# Designing a nanobody against the RQC P-site tRNA stabilizing factor

The surface covered by the binder combines helix, strand and loop, with hydrophobic side chains lying among charged ones. It belongs to the RQC P-site tRNA stabilizing factor from Bacillota, and the sequence shown may represent one domain of that protein.

Target: MRLDKYLKVSRLIKRRTVARQACDGGRIVVNGKLAKASTKVSIDDIIEINFGNKSVKVQVLKIKDTSKKDEAEELFKYL

The binder is a 119-residue nanobody (VHH), starting from: EVQLVESGGGLVQPGGSLRLSCAASGFTFSSSIMSWVRQAPGKGLEWVSYIVPGTGNANYADSVKGRFTISRDNSKNTLYLQMNSLRAEDTASYYCARLDLGLLRYSVWGQGTLVTVSS

Backbone model:
Amino acid sequence: MRLDKYLKVSRLIKRRTVARQACDGGRIVVNGKLAKASTKVSIDDIIEINFGNKSVKVQVLKIKDTSKKDEAEELFKYL
Amino acid sequence: EVQLVESGGGLVQPGGSLRLSCAASGFTFSSSIMSWVRQAPGKGLEWVSYIVPGTGNANYADSVKGRFTISRDNSKNTLYLQMNSLRAEDTASYYCARLDLGLLRYSVWGQGTLVTVSS
Repeated sequence: MRLDKYLKVSRLIKRRTVARQACDGGRIVVNGKLAKASTKVSIDDIIEINFGNKSVKVQVLKIKDTSKKDEAEELFKYL
Repeated sequence: EVQLVESGGGLVQPGGSLRLSCAASGFTFSSSIMSWVRQAPGKGLEWVSYIVPGTGNANYADSVKGRFTISRDNSKNTLYLQMNSLRAEDTASYYCARLDLGLLRYSVWGQGTLVTVSS
């Protein structure tokens, strides 16, 4: 699954266009490497979302194309 | 309506301690990333700390690490900042804010509470 889609379906970033802009702006790091919107996401990947001089990290638990909020919450955990 | 209300600010001597509170209403507090942001007089906004939901893991600006502790009580919808070993440079208005990771910005702000550290 593409990173921009994963961020949307997990509801980490609500709009796919915003997710793409965050990737293009260098705000998203996967496993320590700057990620593109097209980066493929794998289970156990560490996604770091940067904003200003701070970041939030999540770990990928499941990869699933879902529209349900409670299923989206199961896709990752905050670190 | 969505609200954040800070309290606990005041005048304190250098080396003193102060505990700030932020009462939240109108949204699901327990699933939100909560943050403290401060603004010193005549200066821009400076991020202080955030706390994630679930694990409750916290992150701090280098300027406050080891002195400040962020915490939350989901049963009371309340965010806290314990400030120890206060310095004059900690003088600021302290704001409680909800970080909206999906928008990469703070989506809700409180009105702020003033902390003055002076002899």

Numbering runs sequentially along each chain and follows no antibody scheme. Every structure here is computed, and every statement about binding is inferred from those models without any measurement. In each round, a script makes substitutions in the running best, initially the starting design.

## Round 1: p.Leu99Ala, p.Asp100Asn and p.Gly102Arg

These CDR3 substitutions shorten a side chain, remove a negative charge and add a positive one. The starting design cannot be placed reliably on the target, so the old residues have no assigned contacts. The trio is predicted to be deleterious. The variant's placement is also uncertain, leaving the cause open.

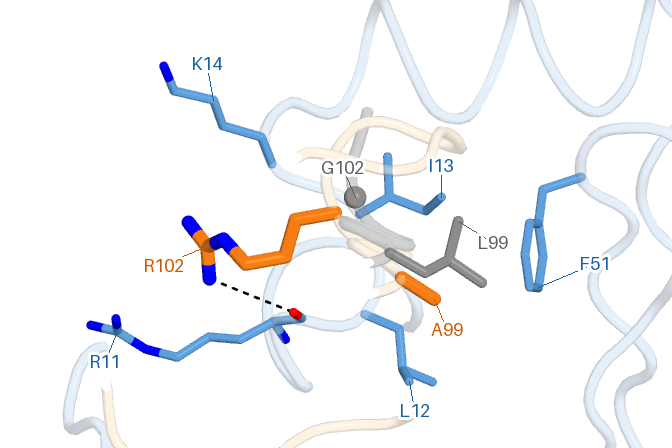
The sites of p.Gly102Arg and p.Leu99Ala, with old side chains in gray, new ones in orange and target residues, including Leu12, Lys14 and Phe51, in blue. Only one of the repeated predictions is pictured each time, with dashes for its possible hydrogen bonds; the text follows the consensus of the predictions, so the two can differ.

## Round 2: p.Thr55Ser

CDR2 Thr55, with no known partner, loses a methyl group and keeps its hydroxyl. The change is predicted to be about neutral and is not kept. The binding mode remains unresolved.

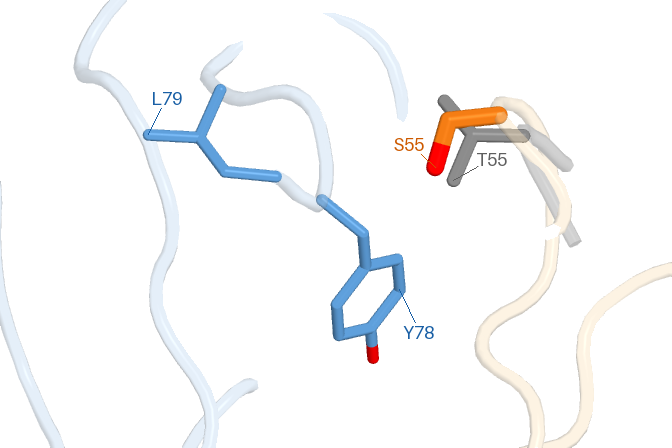
A close-up of p.Thr55Ser with target Tyr78 and Leu79.

## Round 3: p.Asn57Tyr

An aromatic ring replaces the small amide of CDR2 Asn57, whose contacts are likewise unknown. This variant is inferior by the score. It has no dependable pose from which to read a reason.

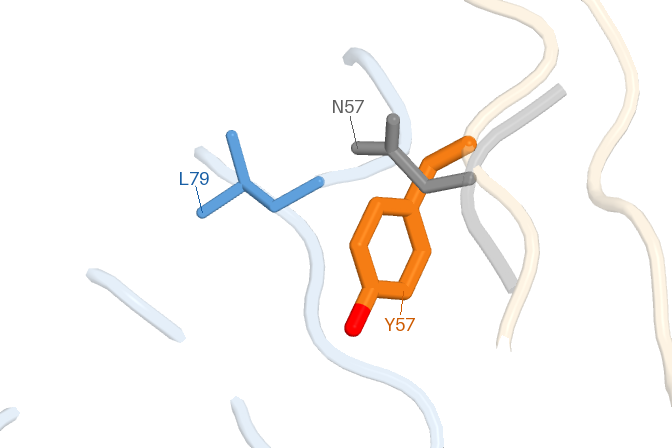
A close-up of p.Asn57Tyr with target Leu79.

## Round 4: p.Leu101Asp

CDR3 Leu101, also without assigned contacts, becomes short and acidic. Predicted affinity falls. Losing hydrophobic surface may matter, but neither design is placed well enough to tell.

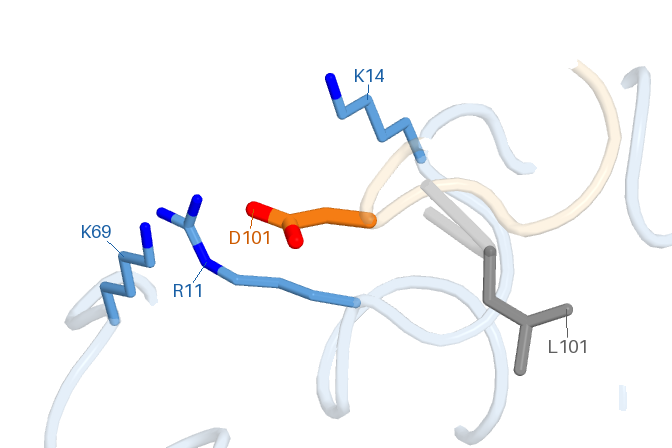
The site of p.Leu101Asp with target Arg11, Lys14 and Lys69, the old binder overlaid on the new pose.

## Round 5: p.Leu99Met

CDR3 Leu99, with no established partner, gives way to an unbranched hydrophobic residue. The substitution is predicted to stabilize the complex greatly, and the variant becomes the running best. A credible pose emerges, with Met99 against target Phe51 and Lys54. Methionine's flexibility probably lets it settle beside the aromatic ring in a way that branched leucine cannot.

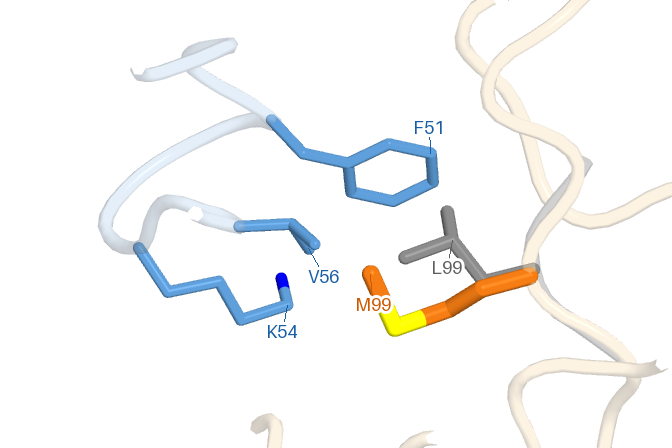
A close-up of p.Leu99Met with target Phe51, Lys54 and Val56.

## Round 6: p.Leu103Glu, p.Arg105Leu and p.Tyr106Asp

These substitutions make CDR3 more acidic. Beforehand, Leu103 has no persistent contact, Arg105 grazes target Phe51, and Tyr106 rests on Phe51 while hydrogen-bonding to target Lys54. Predicted affinity rises, and all three are carried forward.

The binder shifts. Asp106 lies against target Lys14 and Arg15, forming a salt bridge with the latter. Glu103 brushes target Arg15 and Val18, and Leu105 finds no lasting partner. Binder Thr28 gains a hydrogen bond to target Glu73, while binder Tyr50 and Asn59 meet target Phe51 and Lys54, respectively. Lost are binder Asn57's contact with Leu79, Met99's with Lys54 and Gly102's backbone bond with Leu12. Charge complementarity with the basic target loop is a plausible cause, though no single substitution can be credited.

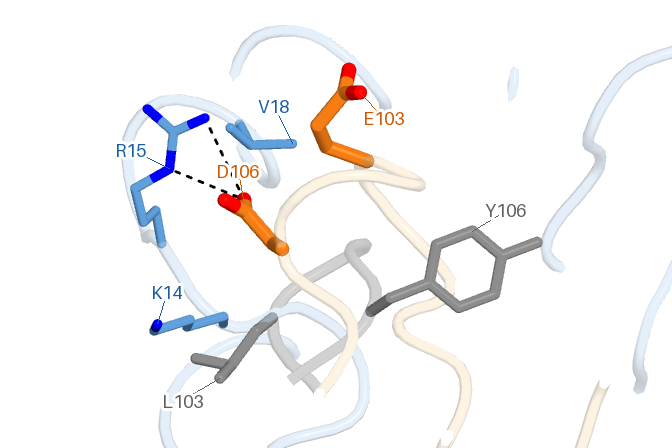
The sites of p.Tyr106Asp and p.Leu103Glu with target Lys14, Arg15 and Val18, the old binder overlaid on the new pose.

## Round 7: p.Ser31Asp, p.Leu101Tyr and p.Gly102Asp

CDR1 Ser31 only grazes target Tyr78. Binder Leu101 nestles among target Leu12, Ile49 and Val56 and pairs its backbone with that of Leu12. The backbones of both Leu101 and Gly102 hydrogen-bond to target Arg27. The combination is expected to hurt badly. No reliable pose survives, perhaps because larger side chains crowd this closely fitted stretch of CDR3.

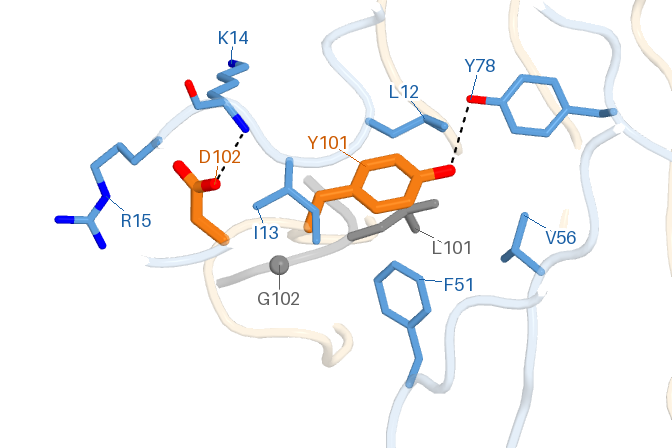
The sites of p.Leu101Tyr and p.Gly102Asp with target residues including Leu12, Ile13, Phe51 and Val56.

## Round 8: p.Ile33Leu

CDR1 Ile33, which touches target Val56 and Tyr78, is exchanged for its isomer. The result is superior by the score and becomes the running best. Leu33 keeps Tyr78 but gives up Val56, so its contacts alone do not explain the gain. Moving the branch point may let neighboring residues sit more comfortably.

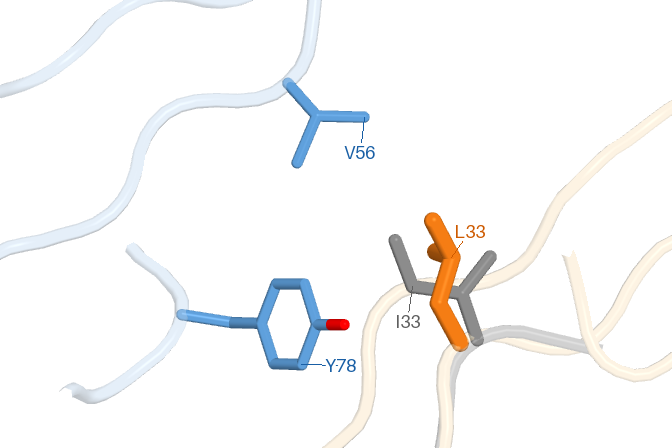
A close-up of p.Ile33Leu with target Val56 and Tyr78.

## Round 9: p.Val52Trp, p.Thr55Pro and p.Glu103Leu

In CDR2, Val52 leans on target Tyr78 and Thr55 skims target Leu79. In CDR3, Glu103 lightly contacts target Arg15 and Val18. Predicted affinity falls sharply. The binder loses its defined position, and tryptophan's bulk, proline's rigidity or the missing charge could each be responsible.

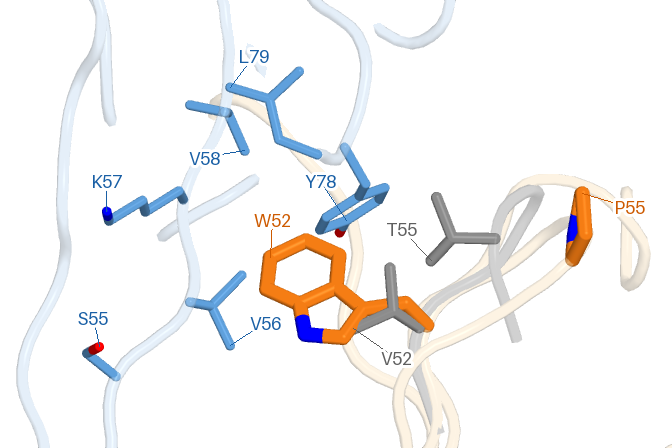
The sites of p.Val52Trp and p.Thr55Pro with target residues including Val56, Tyr78 and Leu79, the variant overlaid on the earlier pose.

## Round 10: p.Asp100Met

Binder Asp100 sits against target Ile13 and hydrogen-bonds to the backbone of target Lys14. Methionine here is predicted to destabilize the complex severely. The pose becomes uncertain, probably because a long, nonpolar side chain cannot replace the carboxylate's hydrogen bond or its attraction to a basic loop.

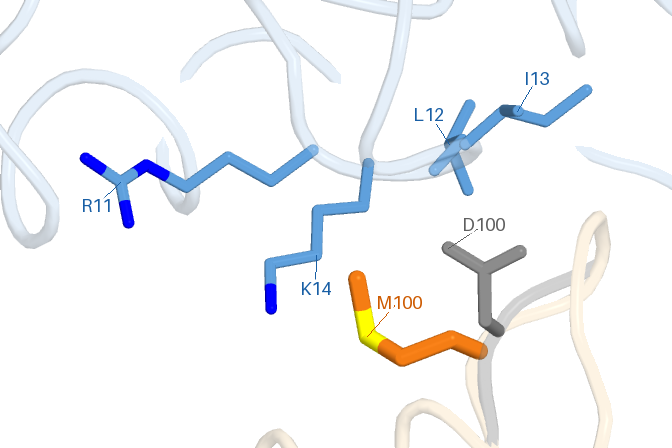
A close-up of p.Asp100Met with target Arg11, Leu12, Ile13 and Lys14.

## Round 11: p.Pro53Glu, p.Met99Trp and p.Leu101Met

Binder Pro53 contacts target Tyr78, and Met99 contacts target Phe51. Leu101 retains its backbone bonds and, in the running best, touches Phe51 as well as Leu12, Ile49 and Val56. The variant is far inferior by the score. It cannot be placed with confidence, and with three hydrophobic contacts altered together, the blame cannot be divided.

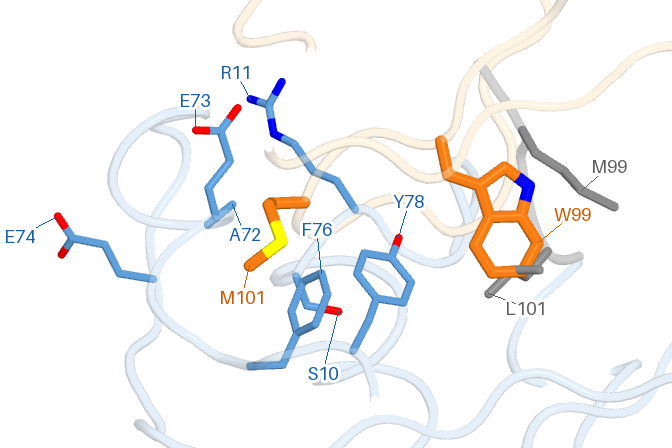
The sites of p.Leu101Met and p.Met99Trp with target residues including Arg11, Phe76 and Tyr78, the variant overlaid on the earlier pose.

## Round 12: p.Met99Glu

Binder Met99, resting on target Phe51, becomes an acid of similar length. This is predicted to be strongly deleterious. Glu99 still reaches Phe51, and binder Glu103 now packs against target Val18. However, binder Asn59 leaves target Lys54, and one like-charge pairing replaces another: binder Arg98 approaches target Lys14 as binder Lys65 parts from Lys54. The likely cost is holding a carboxylate against a nonpolar ring, a reminder that a retained contact need not be favorable.

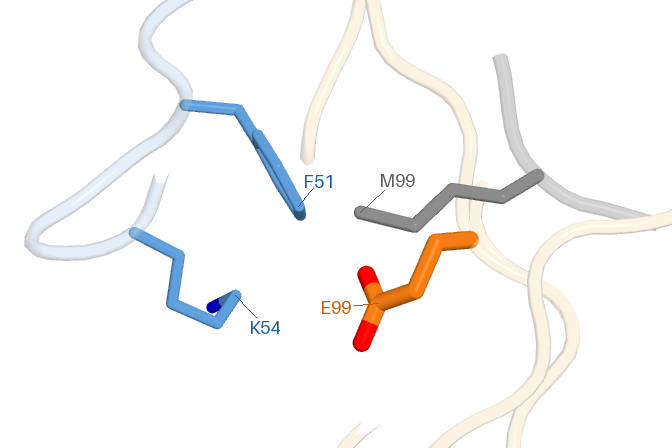
A close-up of p.Met99Glu with target Phe51 and Lys54.

## Round 13: p.Val52Thr, p.Pro53Gly and p.Leu101Arg

Binder Val52 and Pro53 both lie against target Tyr78, while Leu101 occupies the hydrophobic patch around target Ile49. Predicted affinity drops steeply. No trustworthy pose remains. Placing a charge in that patch could be costly, as could making CDR2 more polar and flexible.

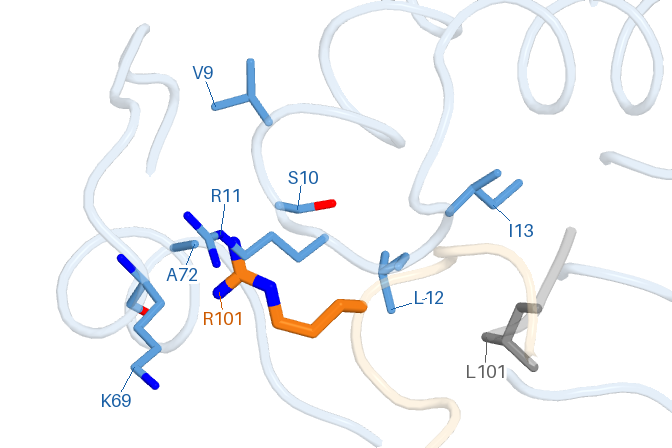
The site of p.Leu101Arg with target residues including Arg11, Leu12 and Ile13, the variant overlaid on the earlier pose.

## Round 14: p.Ser31Asn, p.Asn59Gln and p.Gly102Glu

Binder Ser31 skims target Glu73 and Tyr78, Asn59 rests on target Lys54, and the Gly102 backbone bonds to target Arg27. Together, the substitutions are expected to hurt considerably. The model no longer settles on a binding mode. Adding a side chain at Gly102 is the most drastic change, but it is not isolated here.

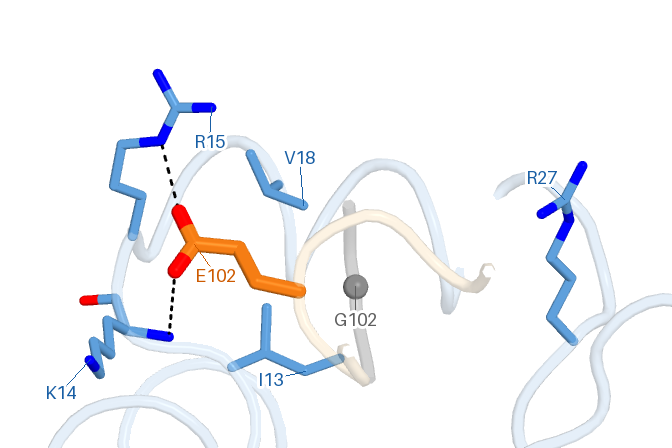
A close-up of p.Gly102Glu with target residues including Arg15, Val18 and Arg27.

## Round 15: p.Gly102Asp

Binder Gly102, with its backbone bond to target Arg27, alone becomes aspartate. The complex is predicted to be greatly destabilized. The pose is lost despite nearby positive charges, suggesting that space or backbone geometry outweighs charge here. This substitution could by itself account for round 7.

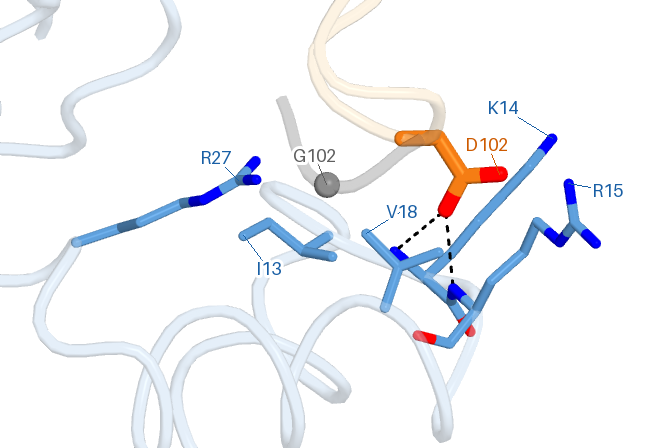
A close-up of p.Gly102Asp with target residues including Lys14, Arg15 and Arg27.

## Round 16: p.Leu101Tyr

Tyrosine alone replaces binder Leu101 amid target Leu12, Ile49, Phe51 and Val56. By the score, the variant is much inferior. Its placement is unreliable, plausibly because the long ring and polar tip do not fit the leucine's niche. Round 7 thus contains two independently harmful changes in these predictions.

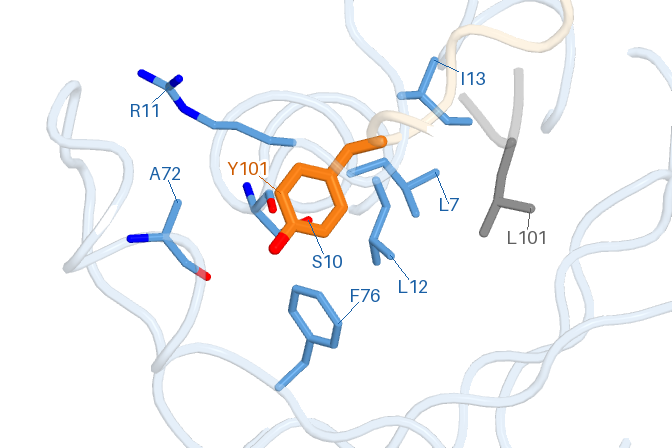
The site of p.Leu101Tyr with target residues including Leu12, Ile13 and Phe76, the variant overlaid on the earlier pose.

## Round 17: p.Gly102Met

An uncharged, flexible side chain is added at binder Gly102, beside target Arg27. It is predicted to be highly deleterious. Again the pose is unresolved. Since aspartate and methionine fare alike, the loop probably needs glycine's small size or unusual backbone freedom.

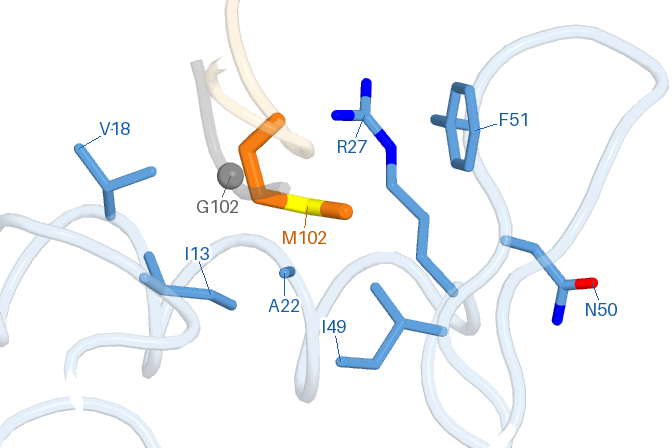
A close-up of p.Gly102Met with target residues including Val18, Arg27 and Ile49.

## Round 18: p.Asn59His, p.Asp100Asn and p.Glu103Asp

Binder Asn59 touches target Lys54, Asp100 engages target Ile13 and the Lys14 backbone, and Glu103 brushes target Arg15 and Val18. Predicted affinity falls a long way, and the binder has no clear placement. Losing the charge at position 100 would be consistent with round 10, although the other substitutions may contribute.

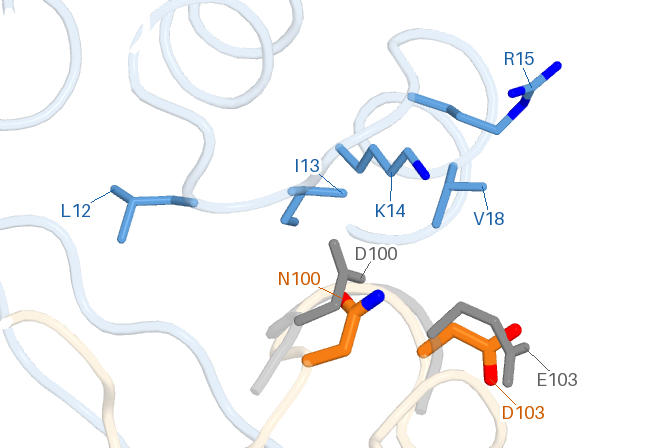
The sites of p.Asp100Asn and p.Glu103Asp with target residues including Ile13, Lys14 and Arg15.

## Round 19: p.Leu101Ile

Binder Leu101, which combines hydrophobic packing with backbone bonds to target Leu12 and Arg27, is swapped for its isomer. The swap is expected to hurt substantially.

Ile101 keeps target Leu12, Ile49 and Phe51 and the Arg27 bond, but loses Val56 and the backbone pairing with Leu12. Binder Leu33 parts from target Tyr78, and binder Asn59 and Lys65 from target Lys54. A new salt bridge between binder Asp100 and target Lys14 does not compensate. Branching next to the backbone probably distorts a site that selects for shape as well as hydrophobicity.

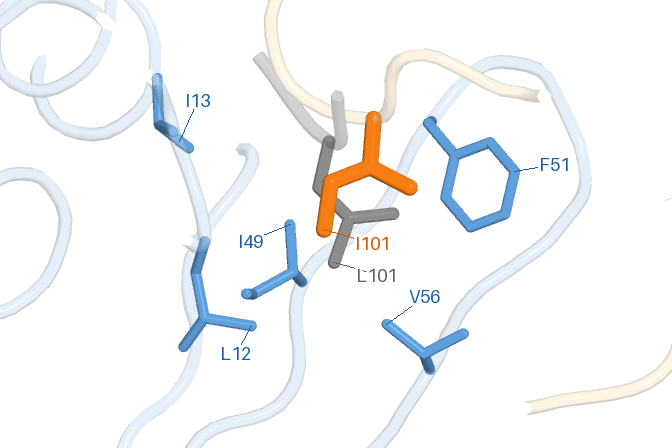
A close-up of p.Leu101Ile with target Leu12, Ile13, Ile49, Phe51 and Val56.

## The resulting design

The overall best is the design from round 8, carrying p.Ile33Leu, p.Leu99Met, p.Leu103Glu, p.Arg105Leu and p.Tyr106Asp. It is far superior to the start by the score, and its interface is modelled with confidence.

Final sequence: EVQLVESGGGLVQPGGSLRLSCAASGFTFSSSLMSWVRQAPGKGLEWVSYIVPGTGNANYADSVKGRFTISRDNSKNTLYLQMNSLRAEDTASYYCARMDLGELLDSVWGQGTLVTVSS

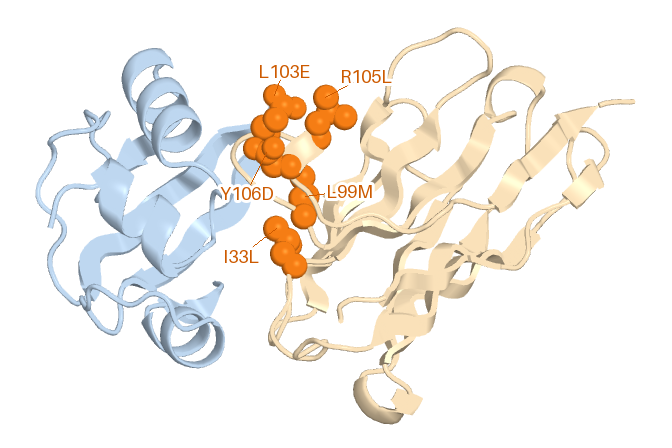
The whole final complex, with the target pale blue, the binder pale orange and side chains that differ from the start as orange spheres.

## What this target wants from a binder

The predictions favor a precisely shaped CDR3 on the hydrophobic patch of target Leu12, Ile49, Phe51 and Val56. That means flexible, uncharged methionine at binder position 99, leucine at 101 and glycine at 102, with the backbone free to bond to target Leu12 and Arg27. Beside the patch, they favor acidic residues: binder Asp100 at the target Lys14 backbone and Asp106 at target Arg15, though Asp106 is tested only in combination.

Around this core, compact nonpolar residues (binder Leu33, Val52 and Pro53) cover target Tyr78. Binder Tyr50 and framework Trp47 pack against target Phe51, with Tyr50 also bonding to the Ser55 backbone. Binder Thr28 bonds to target Glu73, and Asn59 rests on target Lys54. Of these supporting positions, only 33 is varied alone.

The predictions argue against a charge at 99, a nonpolar replacement at 100, an acidic, aromatic or beta-branched residue at 101, and a side chain at 102.